# Substitutions in a minibinder against a bacterial flavin-dependent oxidoreductase

The target, a bacterial LLM class flavin-dependent oxidoreductase: MSRLGSVPLSVLDLAIVGSGSTDAEAVNRSVALAQHVERLGYRRFWTAEHHNIASVASSVPDLLALRVADATSTIRVGAGGVMLPNHSPLQVAERYLTLEAFHPGRIDLGLGRAPGTDLRTAHAVRRSDALDFGSQIDELTGFLDGTLPSGHRYEGVRALPQGPSRPTLWILGSSMASASLAAARGERYVFAAHLAPQSVGVAVRHYRERFRPSPDLKRPYAIASAAVIAAEDDAQADRLAGSSALGFVHTMTGRLHRVPSPEEVDAYRWTEQERAVGQSYLQGQIIGGPKTVETGLTDLIEATGADELMITATVHSAADHRRSFEIVAEVVADAKASRR

The starting 94-residue minibinder: NRSRRRAEALEDEFETMSKKFEKKKKAVKDDDDDDDDNDDLLKEAMKFADKILKAIRSNDDDNGEDLLLLLFKLRYPIGEFKRAIRRRRRRRRR

The two are predicted to dock like this:
Amino acid sequence: MSRLGSVPLSVLDLAIVGSGSTDAEAVNRSVALAQHVERLGYRRFWTAEHHNIASVASSVPDLLALRVADATSTIRVGAGGVMLPNHSPLQVAERYLTLEAFHPGRIDLGLGRAPGTDLRTAHAVRRSDALDFGSQIDELTGFLDGTLPSGHRYEGVRALPQGPSRPTLWILGSSMASASLAAARGERYVFAAHLAPQSVGVAVRHYRERFRPSPDLKRPYAIASAAVIAAEDDAQADRLAGSSALGFVHTMTGRLHRVPSPEEVDAYRWTEQERAVGQSYLQGQIIGGPKTVETGLTDLIEATGADELMITATVHSAADHRRSFEIVAEVVADAKASRR
Amino acid sequence: NRSRRRAEALEDEFETMSKKFEKKKKAVKDDDDDDDDNDDLLKEAMKFADKILKAIRSNDDDNGEDLLLLLFKLRYPIGEFKRAIRRRRRRRRR
Repeated sequence: MSRLGSVPLSVLDLAIVGSGSTDAEAVNRSVALAQHVERLGYRRFWTAEHHNIASVASSVPDLLALRVADATSTIRVGAGGVMLPNHSPLQVAERYLTLEAFHPGRIDLGLGRAPGTDLRTAHAVRRSDALDFGSQIDELTGFLDGTLPSGHRYEGVRALPQGPSRPTLWILGSSMASASLAAARGERYVFAAHLAPQSVGVAVRHYRERFRPSPDLKRPYAIASAAVIAAEDDAQADRLAGSSALGFVHTMTGRLHRVPSPEEVDAYRWTEQERAVGQSYLQGQIIGGPKTVETGLTDLIEATGADELMITATVHSAADHRRSFEIVAEVVADAKASRR
Repeated sequence: NRSRRRAEALEDEFETMSKKFEKKKKAVKDDDDDDDDNDDLLKEAMKFADKILKAIRSNDDDNGEDLLLLLFKLRYPIGEFKRAIRRRRRRRRR
């Protein structure tokens, strides 16, 4: 309760594709959302990397980040995250140095190791797990800094453009291993706790307790992510959340569908197993009106000691999606006013 | 530890499930499948997805990312199986 008004808010957007919309409309919806949440005072807007998921148009967060950064003025922009094993570390460095050159001081580079897709699609993107994640980060960092250690197999290879500033690096994960890695490296950490709020507390506290200062970061800094579906009251939020539950069920059953509308959810004949999966999926989310949102976010901050909250939401309509982020911002603003 | 044993058991169950899907996919390709058996396999896979989700939520240690990966891996055998059924239906309508 006491800290909610003092913690910055950020957005993780998936460029969701709702039924009745095109893929192009979904990526443009992301850009419009970024402009809207900038006006609401959100600190950063990140897009995720997924592949071959019909309800998610965010497959190239680097390009989306450029478009969003161009369409905004002050909000930080980046990836939450680049799935580094899917990419060449040199090319990732080149893309993010280019973003930084255009938008100095505004670019975040979040790094994850998940494939973001099925195995056949991971093969199609030429994913490689030959190097461990830490070694891939070392290589990327060397390219970003313009220095690789003597004897490195790519010594003398330079990422361009180089400049006086560089993107802010973040390690994303949902495990003790990712927390340990970020702590040992003295890096900024993001826990992707969309499914399990109680598990996030252990990992974030471990990161904070084991943190070793680095030249770039002297104290730990952790973002806790949360899936939040906010509406005017709990009943309305529950109805909107049906789209998230059924969308997840469709994704898991290989059904190539966009995020269903609330009306499509009302008409859907759930099997017992589908209902169980949908409910299990929603139990990891904060779903409700302003009071439920306030309680859920306060509990998350207290469980984690997080320095910042990152909000994601799967909501069918653009208007309801924007309203959910508005309600979250209002809840935090009210908490801040009460601290005065 | 309990979480590691649970994760290993779920990985073993995934391998068993994948083998079941490969067998049934072959039967579908050979027009040697049964709709009730196909439905039962899909129900079993959904029960397994729920089991993984519950394990993720109760996870006390390092297995969350691995369990999430396992959940998304399950998508592949289900999708391939459903594609095979669609191709069989087109063959039968000719």

The site included a helical face of the target bearing F248, M252, Q273, V277 and S280, flanked by L195, the S174–S175 loop, and a loop running from R113 toward R120. The binder approached with helices 2 and 3 and their connecting loop. Below, residues numbered above 100 are the target's, and the others are the binder's.

Every structure and outcome here was computed, and none was measured. Each variant was compared with the template, meaning the best design so far.

## Variant 1

L53->K/D62->K/K82->R introduced basic side chains. L53 had packed on F248 and S280, D62 had hydrogen-bonded to the backbone of M176 and A177, and K82 had rested on T253.

Predicted affinity was far lower, and no reliable pose emerged. Burying lysine against F248 was a plausible cost, though the substitutions were not separated.

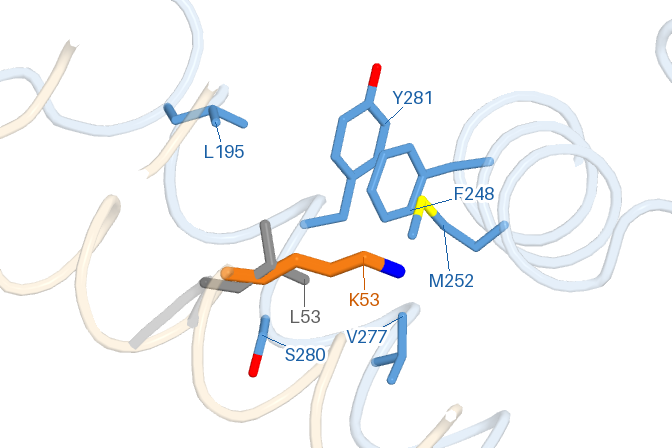
L53->K laid onto the template's pose near F248, S280 and Y281, with the old side chain gray, the new one orange and target residues blue. Throughout, dashed lines are the polar contacts of just the one model drawn; the text follows the consensus of the predictions, so the two can differ.

## Variant 2

E65->K reversed a charge in helix 3. The glutamate had formed a salt bridge with R113 and hydrogen bonds with S175 and the S174 backbone.

This variant was predicted to bind worse and could not be placed confidently. Lysine cannot accept those hydrogen bonds and probably repelled R113.

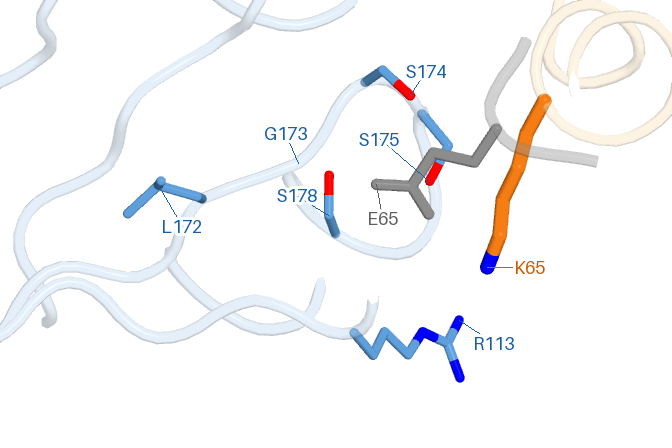
E65->K beside R113, S174 and S175.

## Variant 3

N59->P/D61->Q/R75->K altered the loop and helix 3. N59 had made a backbone hydrogen bond to S199, D61 had no steady partner, and R75 had packed on T251.

Predicted binding hardly moved. P59 grazed Q198, Q61 grazed A196 and S199, and K75 brushed T251 and M252. The bond from N59 therefore seemed dispensable.

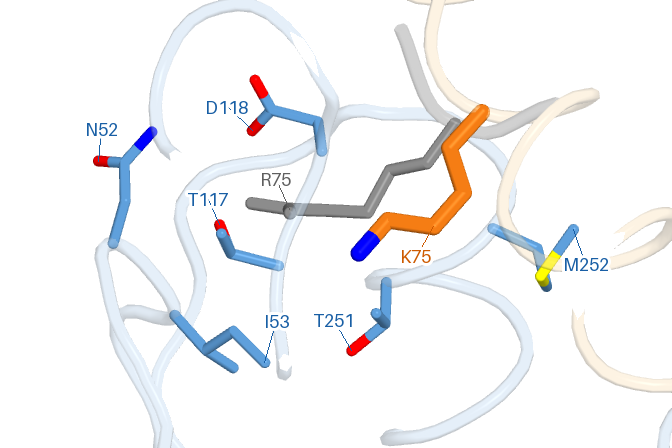
R75->K near T251 and M252.

## Variant 4

I56->Q/R57->K changed neighbors in helix 2. I56 had lightly touched L195 and A196, while R57 had hydrogen-bonded to Q283.

The variant matched the template in silico. Q56 bonded to the backbone of L195, and K57 to that of H194, Y281 and Q283. However, D62 lost its hold on M176 and E65 its bond to S174, perhaps cancelling the gains.

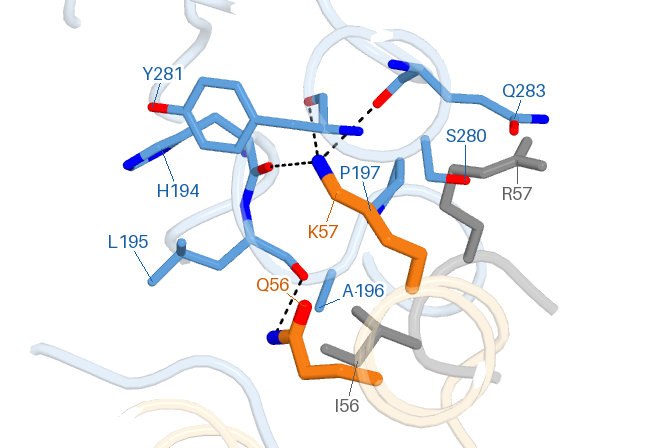
I56->Q/R57->K among H194, L195, Y281 and Q283.

## Variant 5

L42->E/A49->V also fell in helix 2. L42 had no steady contact, and A49 barely reached M252 and V277.

The pair was predicted to boost binding and became the template. V49 packed on F248, M252 and V277, L53 gained Y281, and E42 remained without a steady partner. Valine probably filled a hydrophobic gap left by alanine, although a contribution from E42 could not be excluded.

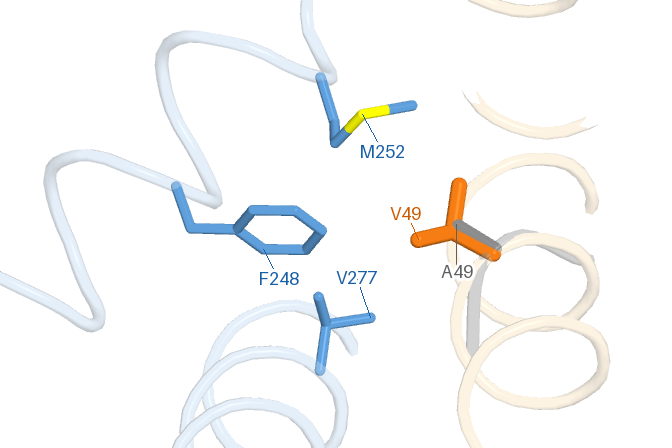
A49->V facing F248, M252 and V277.

## Variant 6

R75->D/I78->Y replaced an arginine lying on T251 and M252 and an isoleucine lying on T253.

The variant underperformed badly in silico, with no dependable pose. Lysine had been tolerated at 75, so aspartate may have been too short or unsuitably charged. Tyrosine could equally have crowded T253.

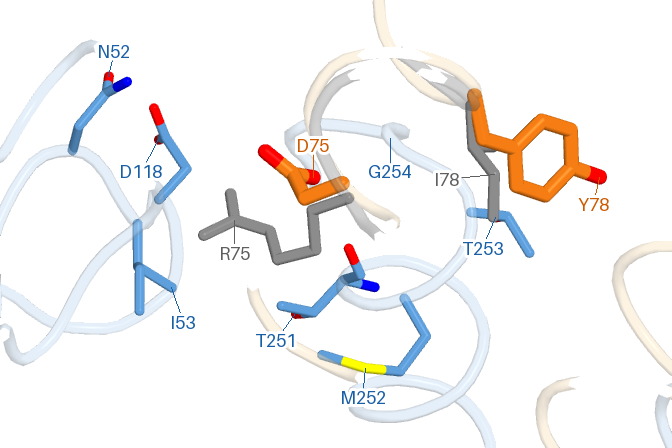
R75->D/I78->Y near T251, M252 and T253.

## Variant 7

In K43->R/D62->L/R83->E, the old residues had touched Q273, packed on M176, and sat near the like-charged R120, respectively.

Predicted affinity was essentially unchanged. R43 kept Q273, L62 spread across S175, M176, S199, V202 and A203, and E83 found no steady partner. Wider packing and the removal of an apparent repulsion brought no net benefit.

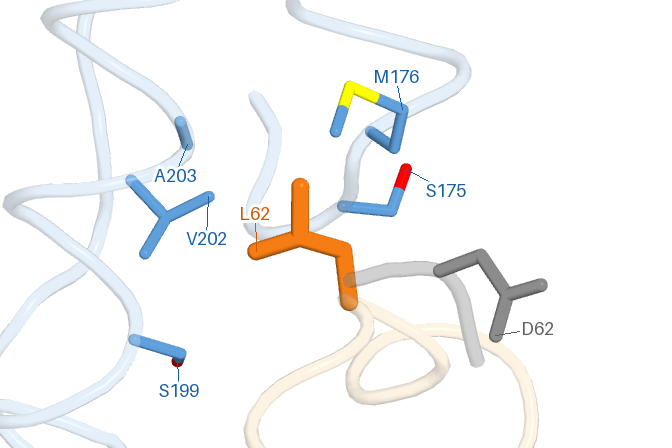
D62->L among M176, S199, V202 and A203.

## Variant 8

N59->D/L68->N/K82->Q came next. N59 had only grazed Q198 and S199, L68 had packed on L195, and K82 had brushed T253.

This variant outperformed the template in silico and replaced it. N68 hydrogen-bonded to the L195 backbone, while D59 and Q82 made only slight contacts. Asparagine may have satisfied a backbone group that leucine could only cover. Removing positive charge near R255 might also have helped, and neither effect was isolated.

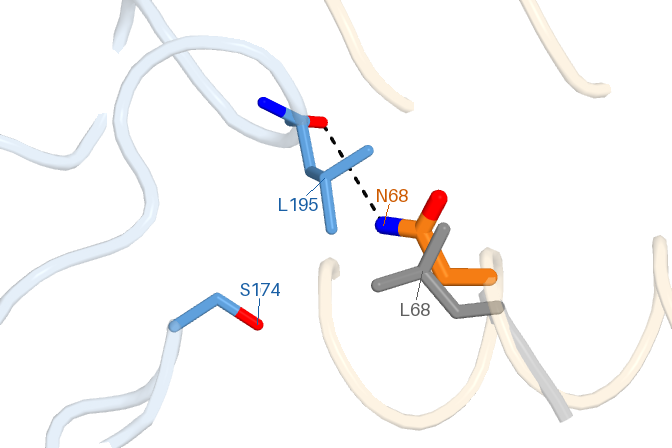
L68->N beside S174 and L195.

## Variant 9

D50->V replaced an aspartate that had hydrogen-bonded to S280 and packed on A276.

Binding was predicted to stay about level, and the template was retained. V50 packed on A276 and V277, while R57 picked up a hydrogen bond to S280. These contacts may have offset the lost aspartate bond.

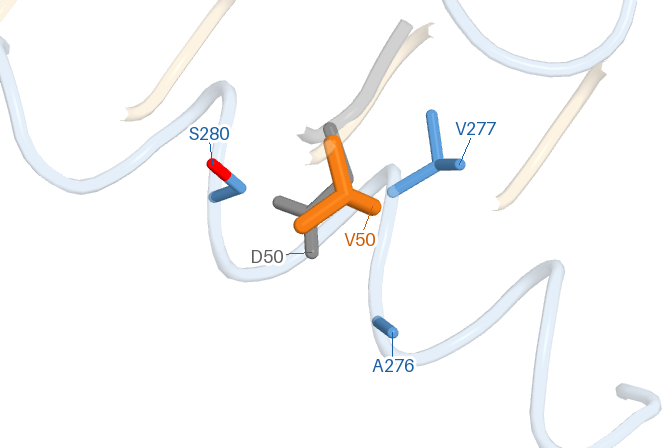
D50->V near A276, V277 and S280.

## Variant 10

K47->H/Y76->D/I78->R involved both helices. K47 had packed on Q273, Y76 had packed against and hydrogen-bonded to R120, and I78 had rested on T253.

The variant was predicted to bind much worse, and its pose was uncertain. Both replacements of I78 had now accompanied large losses, suggesting a preference for a compact hydrophobic residue. Neither was tested alone, however, and losing the Y76 ring could also have mattered.

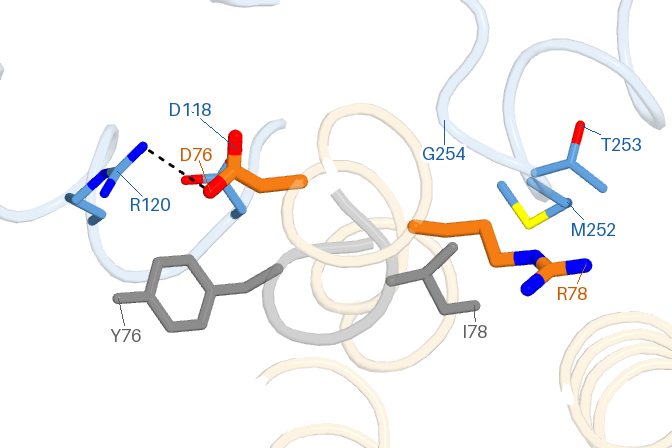
Y76->D/I78->R near D118, R120, M252 and T253.

## Variant 11

I56->V/E65->H shortened a residue that skimmed L195 and A196, and replaced the glutamate hydrogen-bonded to S175.

Predicted affinity was much lower. V56 kept the same faint contacts, but H65 barely reached S174 and S175. Together with variant 2, this pointed to a need for the carboxylate at 65, although V56 may have shared the blame.

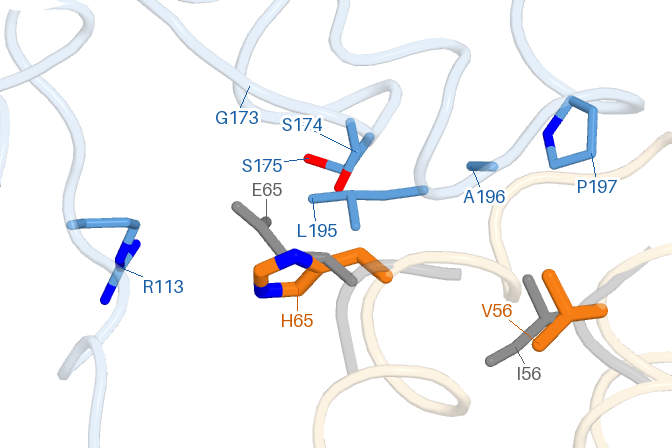
I56->V/E65->H near R113, S175, L195 and A196.

## Variant 12

D62->H replaced an aspartate that had packed on S175 and M176 and bonded to the M176 backbone.

The prediction showed no real change, so D62 stayed. Histidine packed on M176, S199 and V202. As with leucine earlier, packing apparently served this loop position about as well as aspartate did.

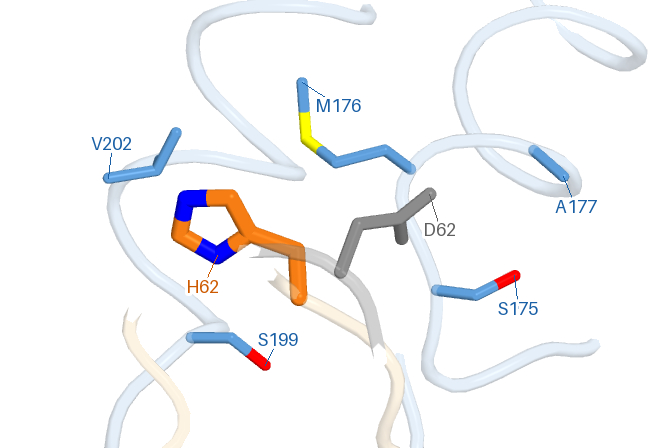
D62->H among M176, S199 and V202.

## Variant 13

L53->W/I56->W added bulk to helix 2. L53 had nestled against F248, S280 and Y281, while I56 had made slight contact with L195 and A196.

The pair was predicted to diminish binding severely, and no trustworthy pose was found. One or both indole rings were probably too large for the space.

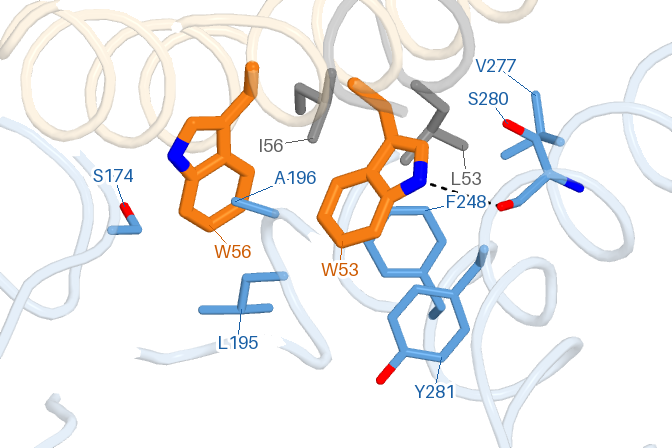
L53->W/I56->W among L195, F248, S280 and Y281.

## Variant 14

L71->V shortened a helix 3 leucine that had only lightly touched F248 and M252.

Predicted affinity fell sharply. V71 packed on M252, while M46 lost M252 and gained V249 and E274. These contacts did not explain so large a drop. Valine's lower helix propensity, or poorer packing within the binder, may have contributed.

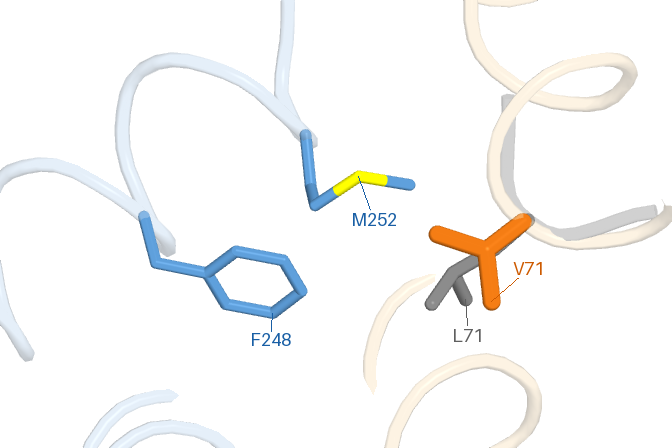
L71->V beside F248 and M252.

## Variant 15

M46->L replaced a methionine that had packed on M252, T253, Q273 and V277.

This variant was predicted to bind far better and became the template. L46 kept T253, Q273 and V277 and exchanged M252 for E274, while E42 came to rest on T253. The contacts changed only modestly, so the gain may have come from a branched, less flexible side chain seating helix 2 more precisely.

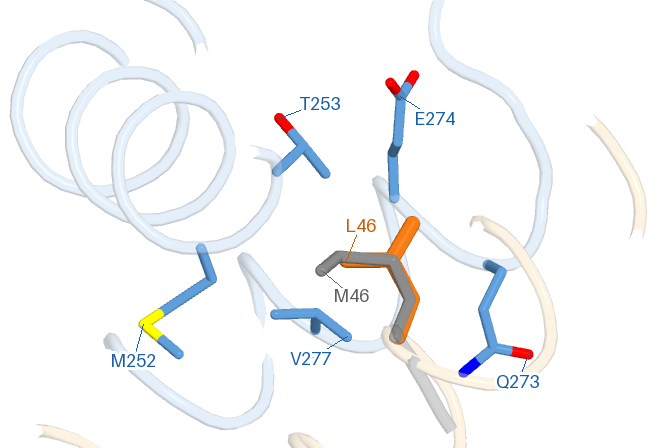
M46->L among M252, T253, Q273, E274 and V277.

## Variant 16

N38->L/D50->V/R94->Q combined substitutions at two positions lacking steady contacts with replacement of the aspartate bonded to S280.

The variant greatly underperformed the template in silico. L38 and Q94 stayed clear of the target, and V50 packed on A276 and V277. In helix 3, I78 lost M252 and Q82 lost its bond to the T253 backbone, hinting that the binder had shifted.

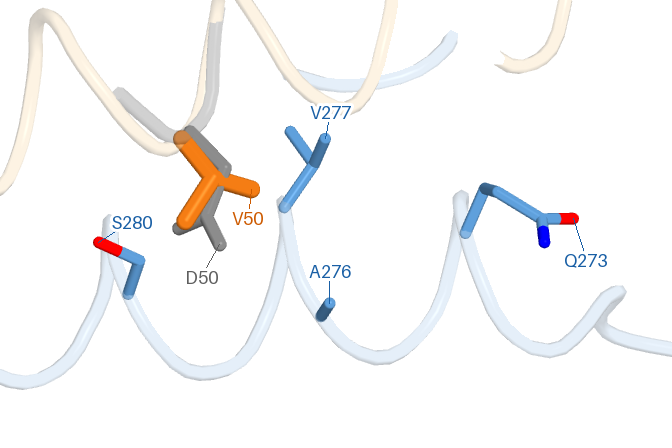
D50->V near Q273, A276, V277 and S280.

## Variant 17

D50->V was then made alone on the same template, again removing the aspartate's hydrogen bond to S280.

It was predicted to bind worse. V50 packed as before, but the bonds from R57 to Q198 and from Q82 to T253 disappeared. Since this substitution had been neutral in variant 9, the value of D50 apparently depended on how the L46 template sat. The loss was smaller than in variant 16, suggesting that L38 or Q94 had added a cost there.

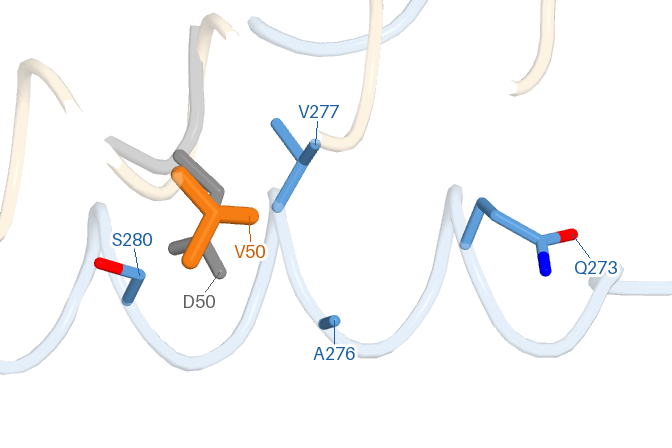
D50->V alone, facing A276, V277 and S280.

## What the target wants from a binder

The best design was variant 15, carrying L42->E/M46->L/A49->V/N59->D/L68->N/K82->Q. It had a confidently modelled interface and was predicted to bind far better than the start.

Its sequence: NRSRRRAEALEDEFETMSKKFEKKKKAVKDDDDDDDDNDDLEKEALKFVDKILKAIRSDDDDNGEDLNLLLFKLRYPIGEFQRAIRRRRRRRRR

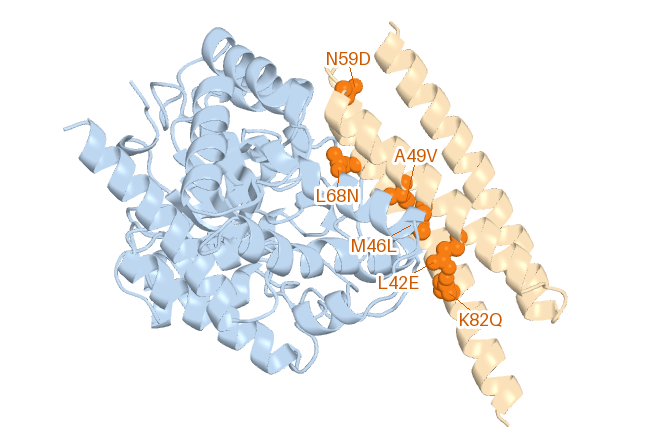
The final complex, with the target pale blue, the binder pale orange and side chains that differ from the start as orange spheres.

The predictions favored medium-sized aliphatic side chains against the target's F248, M252, T253 and V277 surface. Leucine at 46 and 71 had direct support from single substitutions. The evidence for V49, L53 and I78 came from combined changes.

Around that core, they favored polar groups with specific partners: glutamate at 65 for R113 and S175, aspartate at 50 for S280 in the final setting, and probably asparagine at 68 for the L195 backbone. Position 62 accepted aspartate, leucine or histidine, and long basic residues served at 57 and 75.

The predictions argued against lysine at 65 and valine at 71. Less certainly, they disfavored charge or large rings at 53 and 78, tryptophan at 56, histidine at 65, and aspartate at 75 or 76. Extra contacts often left predicted binding unchanged, whereas the largest gain came from a subtle change in side-chain shape at 46.